# Designing a minibinder against a Streptomyces 4'-phosphopantetheinyl transferase

The surface this binder covers runs from a patch of aromatic and aliphatic side chains, across strands bearing polar and acidic groups, to an exposed loop between helices. It belongs to a 4'-phosphopantetheinyl transferase domain-containing protein from Streptomyces, and the sequence here may be just one domain of that protein. The binder is a helical miniprotein of 78 residues.

Target sequence: MWPEASDISVRPGECHVWTARAVSVVEGLSALLDARERRVYESLTGAPVRAQYLTAHALLRTVLGGALDRDPASLVFAAGPHGKPYLPDSALEFSLSHSGDMVAVALAPDAPVGVDVQQVPEPSAELPLPVLSAGERAVYERVPASERAAAFASYWVRKEAVLKATGEGLRVDPSRLTVSAPGRPARLLGWRGRDEGGPRLPVRLHDVETGEGYRAAVALLGGPHRIVRRSR

Starting binder: MSEEEMREKLKKLLRKVIEEDIKGDTKFLNWEIGWLIYQLFGNEKAATEFYGIRRADAEEMKEAARKMLEEVEKEERR

The structures and outcomes are all computed, so each gain or loss in binding is a prediction rather than a measurement. Every round changes the running best, initially the starting binder, and is compared with it.

## Helix 2 and the edges of the site

Round 1. What happens when the binder takes Lys27→Tyr, Trp31→Phe, Ile53→Thr and Glu60→His together?

Prediction: It ranks worse, and the starting binder stays. On helix 2, Lys27 forms a salt bridge with target Asp116 and a hydrogen bond to the backbone of target Val117. Tyrosine trades these for contact with the target's Trp156 and a hydrogen bond to its Glu160. Phe31 keeps the tryptophan's partners, Thr53 loses the isoleucine's contact with target His98, and position 60 has no lasting partner either way. Losing the charge pair is a plausible cost, though no change is tested alone.

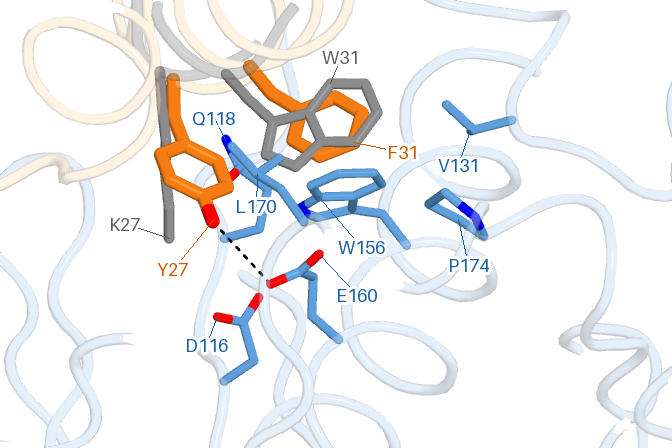
Trp31→Phe and Lys27→Tyr near target Asp116, Trp156 and Glu160, with old side chains in gray, new ones in orange and target residues in blue. The close-ups each come from a single predicted structure, whose polar contacts are dashed; a bond that most other predictions lack is treated as absent in the text.

Round 2. How does Glu32→Gln, on helix 2, fare alone?

Prediction: It ranks about the same and is not kept. The glutamate only grazes target Pro128, whereas glutamine rests against that ring and hydrogen-bonds to the backbone of target Glu126. An exposed hydrogen bond often just replaces one to water, which may be why this one earns nothing.

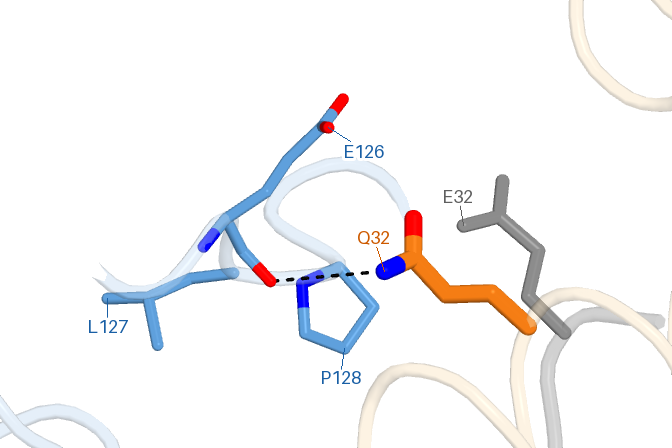
Glu32→Gln beside target Glu126, Leu127 and Pro128.

Round 3. What does Glu60→Val do on helix 4?

Prediction: The design ranks better and becomes the running best. Neither side chain holds a steady contact with the target, but nearby binder Asp57 gains a hydrogen bond to the backbone of target Thr45. The effect may be indirect, through the seating of the binder's loop, but the contacts at position 60 do not explain it.

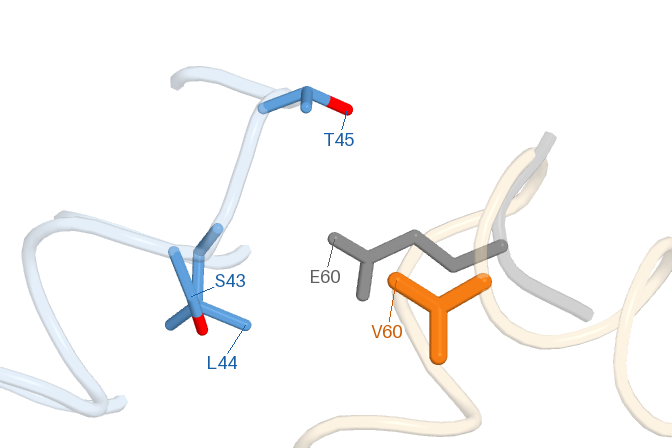
Glu60→Val with target Ser43, Leu44 and Thr45.

## The binder's loops and the target's central strands

Round 4. What comes of combining Lys16→Arg, Tyr38→Met, Ala56→Arg and Asp57→Met?

Prediction: This variant ranks far worse and is dropped. In the running best, Lys16 on helix 1 pairs with target Glu126, and Tyr38 on helix 2 lies against target Leu170 and Arg171. In the loop before helix 4, Ala56 meets target Val49, while Asp57 hydrogen-bonds to target Thr45 and Gly46. Methionine could not reproduce the aspartate's bonds, but the variant cannot be placed reliably on the target, so the cause remains uncertain.

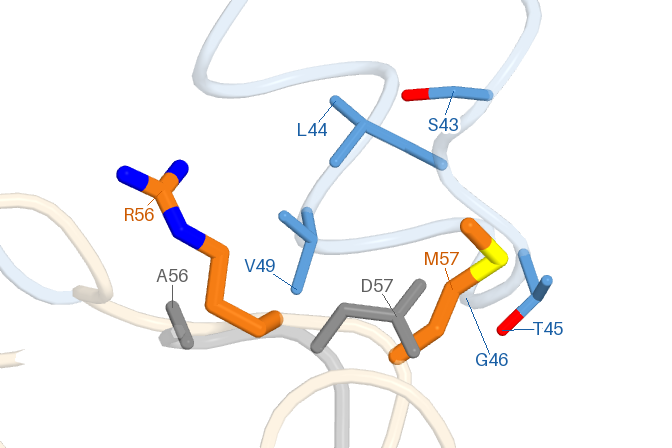
Asp57→Met and Ala56→Arg, laid onto the earlier design's pose, near target Thr45, Gly46 and Val49.

Round 5. Where do Asp25→Asn, Trp31→Tyr, Glu32→Gln and Arg54→Pro leave the design?

Prediction: It ranks far worse, and the running best stands. Beforehand, loop residue Asp25 hydrogen-bonds to target Ser99 and Gly100, Trp31 sits in the hydrophobic patch around target Trp156, and Arg54 leans on target Val40 and Leu44. No trustworthy arrangement emerges afterward. Gln32 makes little difference alone, so suspicion falls on the others or on the combination. Proline might distort its loop, and position 25 might need its charge.

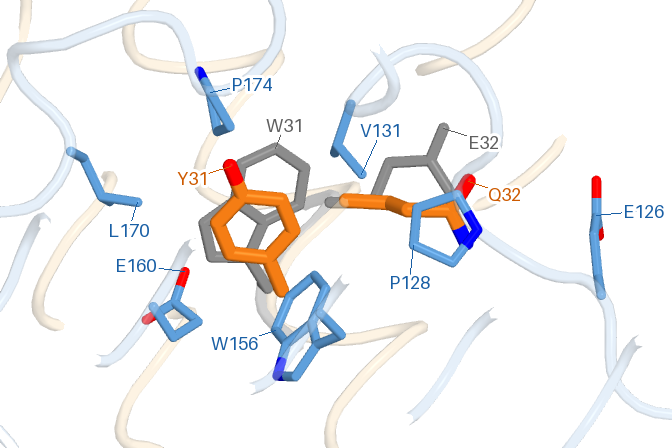
Trp31→Tyr and Glu32→Gln with target Glu126, Pro128, Val131 and Trp156.

Round 6. What follows from Lys27→Arg, Trp35→Arg, Ile53→Glu and Arg54→Lys?

Prediction: The result ranks better, and all four changes carry forward. Arg27 keeps the lysine's links to target Asp116 and Val117 and gives up a bond to the backbone of target His98. It adds a salt bridge to the target's Glu160 and a hydrogen bond to its Gln118, as suits a broad guanidinium group facing several acceptors.

Further along helix 2, Arg35 hydrogen-bonds to the backbone of target Leu170, on a loop that the tryptophan simply lies against. Glu53 stays beside target Tyr53 and gains a hydrogen bond to target His57, while Lys54 touches target Val40 but no longer Leu44. The new polar bonds may account for the gain, but this round cannot divide the credit.

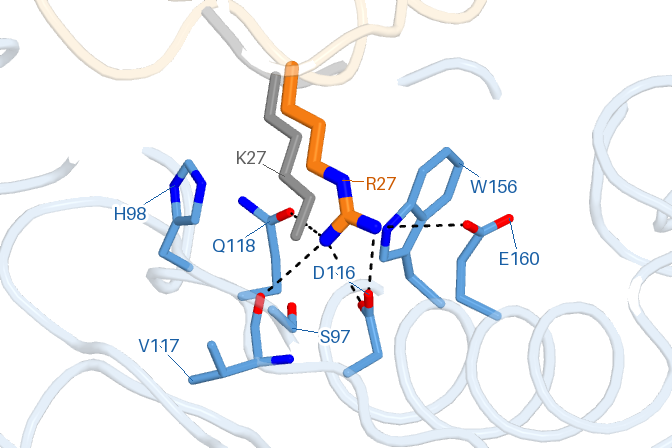
Lys27→Arg among target Asp116, Val117, Gln118 and Glu160.

Round 7. How does the binder respond to Asp25→Tyr, Tyr38→Phe and Ala56→Trp?

Prediction: It ranks worse, so none is kept. Tyr25 abandons the aspartate's hydrogen bonds to target Ser99 and Gln118 and lies near target Pro121 instead. Phe38 reaches target Leu170 as well as Arg171. Trp56 leaves target Val49 and spreads over the target's Gln52, Tyr53, Ala56 and His98, while binder Glu53 loses its bond to target His57. The added nonpolar contact seems not to repay the lost hydrogen bonds.

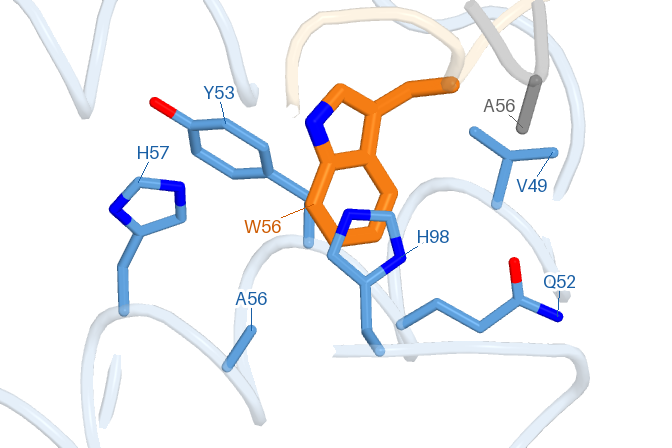
Binder Ala56→Trp with target Val49, Gln52, Tyr53, His57 and His98.

## The hydrophobic patch and the target's Thr45 loop

Round 8. What is the effect of Phe28→Asp alone?

Prediction: The design ranks far worse, and Phe28 stays. Its ring projects from helix 2 into a pocket lined by the target's Gln118, Pro121, Leu127, Pro128, Phe152 and Trp156. With aspartate there, the binder finds no dependable position. The likely reason is that a short, charged side chain leaves this largely nonpolar pocket unfilled and is costly to strip of water.

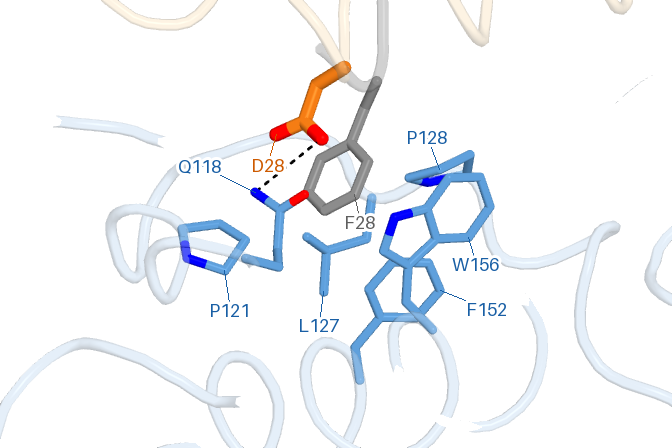
Phe28→Asp amid target Pro121, Leu127, Pro128, Phe152 and Trp156.

Round 9. What do Trp31→Tyr, Gly34→Ala and Val60→Asn do together?

Prediction: This combination ranks better and is the new running best. Tyr31 retains contact with target Val131, Trp156 and Pro174, exchanging Pro128 for Leu170. Tyrosine can therefore fit here, despite its presence in round 5. Ala34, like the glycine, only brushes target Leu170, though alanine generally steadies a helix. Asn60 makes a hydrogen bond to the backbone of target Ser43, which valine's side chain cannot. Any of the three could contribute.

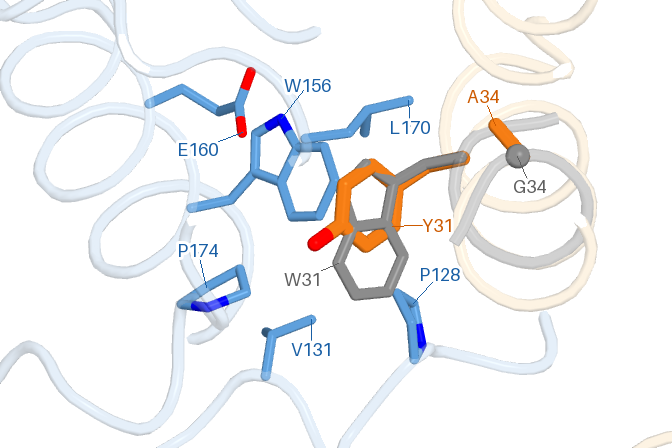
Trp31→Tyr and Gly34→Ala near target Val131, Trp156, Leu170 and Pro174.

Round 10. How do Arg27→His, Ala34→Ile, Asp57→Leu and Asn60→Ile compare with the running best?

Prediction: Together they rank far worse and are discarded. The shorter, mostly neutral His27 bonds to the backbone of target His98 but loses the target's Asp116, Val117 and Gln118. Leu57 and Ile60 surrender hydrogen bonds to target Ser43, Thr45 and Gly46 for nonpolar contact with target Leu44, Val49 and Tyr53, and Ile34 settles against target Leu170. Elsewhere, binder Lys16 and Tyr51 lose their links to target Glu126 and Glu160, respectively. This widespread loss of polar pairing probably outweighs the new packing.

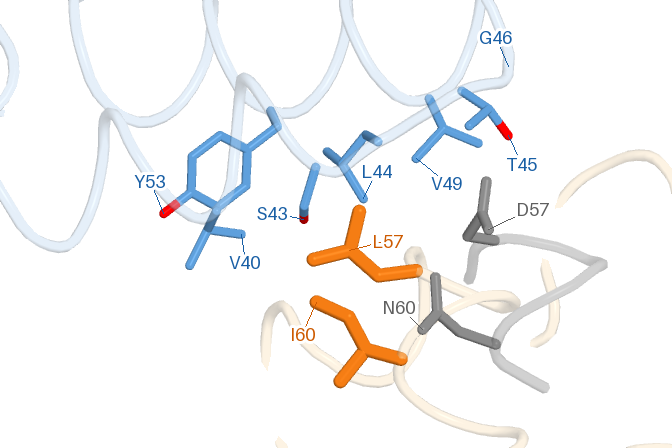
Asp57→Leu and Asn60→Ile beside target Ser43, Leu44, Thr45, Val49 and Tyr53.

## The margins of the interface

Round 11. Does Ile22→Leu, in the loop after helix 1, matter?

Prediction: The ranking is essentially unchanged, and Ile22 remains. Neither residue keeps in touch with the target, so a swap between similar side chains presumably leaves the interface as it is.

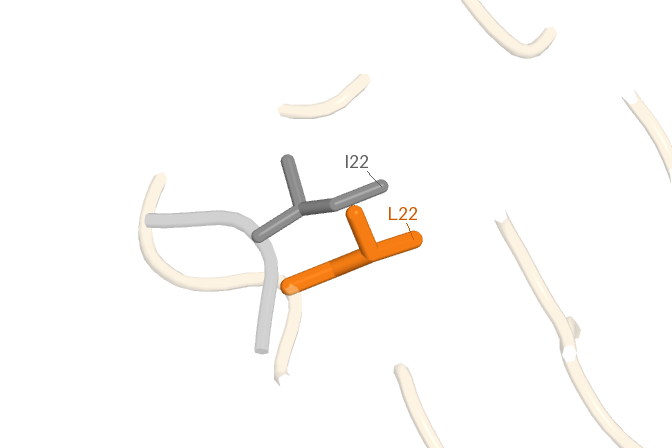
Ile22→Leu, with no target residue close enough to draw.

Round 12. Does Thr48→Ile, on helix 3, matter?

Prediction: The variant ranks worse and is set aside. Thr48 just skims target Leu170, and isoleucine has no steady partner. Elsewhere, binder Asp57 loses its packing against target Thr45 and its bond to target Gly46, and binder Asn60 loses its bond to target Ser43. The change may shift how the following loop and helix sit, though the local contacts do not show how.

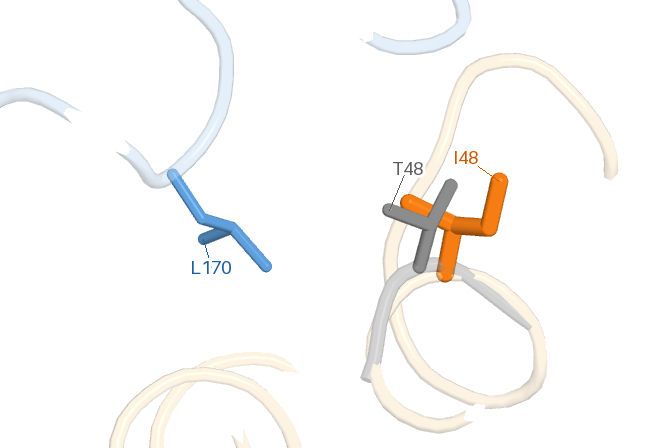
Thr48→Ile near target Leu170.

## Along the binding face of helix 2

Round 13. What results from Asp25→Glu, Phe28→Trp, Ala56→Ile and Asp57→Thr?

Prediction: The set ranks worse, leaving the running best in place. Trp28 meets the same pocket residues as phenylalanine, and Ile56 finds no lasting partner. Glu25 keeps the charge but loses the hydrogen bonds to target Ser99 and Gly100, suggesting that length matters there. Thr57 touches target Val49 instead of bonding to the Thr45 loop, and binder Glu53 parts from target Tyr53 and His57. The lost loop contacts are a plausible cause, though none is isolated.

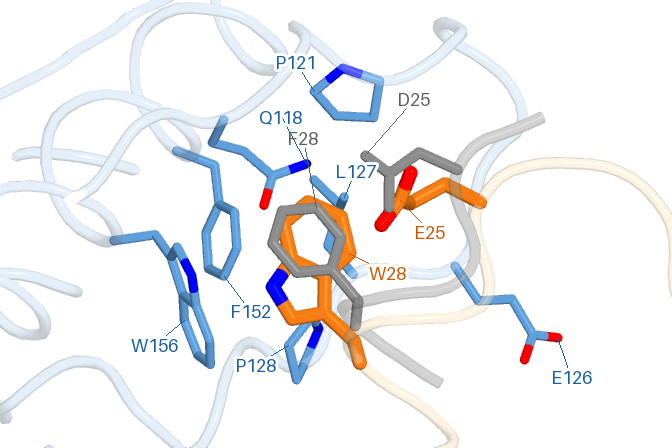
Phe28→Trp and Asp25→Glu with target Gln118, Pro121, Phe152 and Trp156.

Round 14. How does Phe28→Leu fare by itself?

Prediction: It ranks about level with the running best, and phenylalanine is retained. Leucine no longer reaches target Pro121 or Leu127 but still meets the target's Gln118, Pro128, Phe152 and Trp156. Taken with the aspartate result, this suggests that the pocket needs hydrophobic bulk more than an aromatic ring.

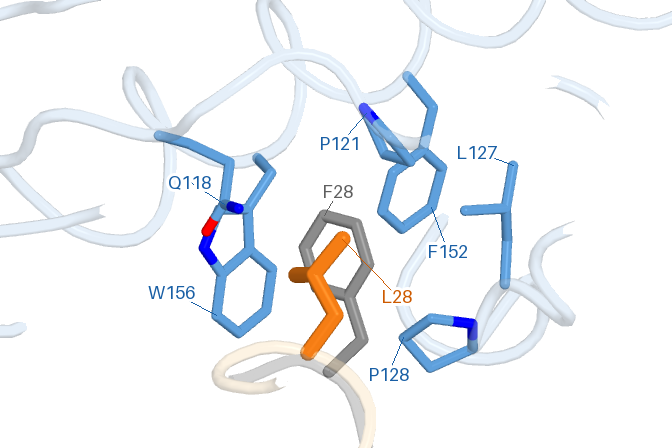
Phe28→Leu among target Gln118, Pro128, Phe152 and Trp156.

Round 15. What happens when Arg35→Trp restores the starting residue?

Prediction: The design ranks worse, so Arg35 stays. Arginine lies along target Leu170 and hydrogen-bonds to its backbone, whereas tryptophan hardly reaches it. Binder Tyr31 also loses target Pro174, and binder Glu53 loses its contact with target Tyr53 and its bond to target His98. This lone change supports arginine at position 35 and suggests that it contributes to the gain in round 6.

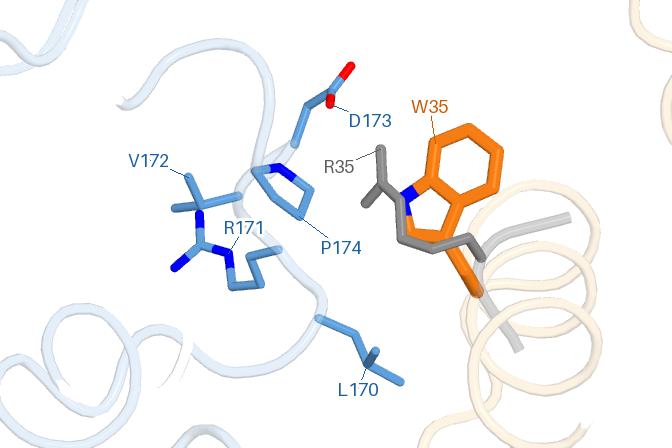
Arg35→Trp beside target Leu170, Arg171, Val172, Asp173 and Pro174.

## The whole interface

The overall best is the design from round 9: MSEEEMREKLKKLLRKVIEEDIKGDTRFLNYEIARLIYQLFGNEKAATEFYGEKRADAENMKEAARKMLEEVEKEERR

It carries Lys27→Arg, Trp31→Tyr, Gly34→Ala, Trp35→Arg, Ile53→Glu, Arg54→Lys and Glu60→Asn. It ranks far better than the start, and its interface is predicted with confidence.

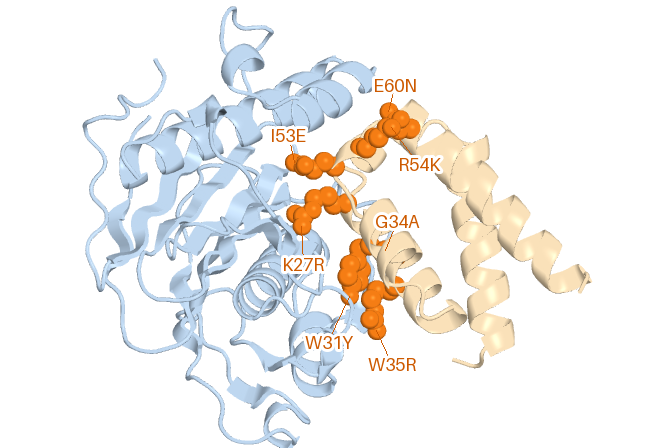
The final complex, with the target in pale blue, the binder in pale orange and side chains that differ from the start as orange spheres.

The predictions favor a hydrophobic center on helix 2. Binder position 28 needs a sizable nonpolar side chain, phenylalanine or leucine, against target Phe152 and Trp156, and an aromatic residue at 31 covers target Val131 and Pro174. Positive side chains flank this center, with Arg27 facing target Asp116 and Arg35 bonding to the backbone of target Leu170. The evidence is most direct for positions 28 and 35, which are changed alone.

Around that helix, the favored design holds on through polar groups. Binder Asp25 pairs with target Ser99, Glu53 with target His57 and His98, Asp57 with target Thr45 and Gly46, and Asn60 with target Ser43. Binder Lys16 and Tyr51 add links to target Glu126 and Glu160. The predictions argue against aspartate at 28, tryptophan at 35 and isoleucine at 48. Less directly, they also disfavor removing the positive charge at 27 or replacing the aspartates at 25 and 57, even in exchange for more nonpolar contact.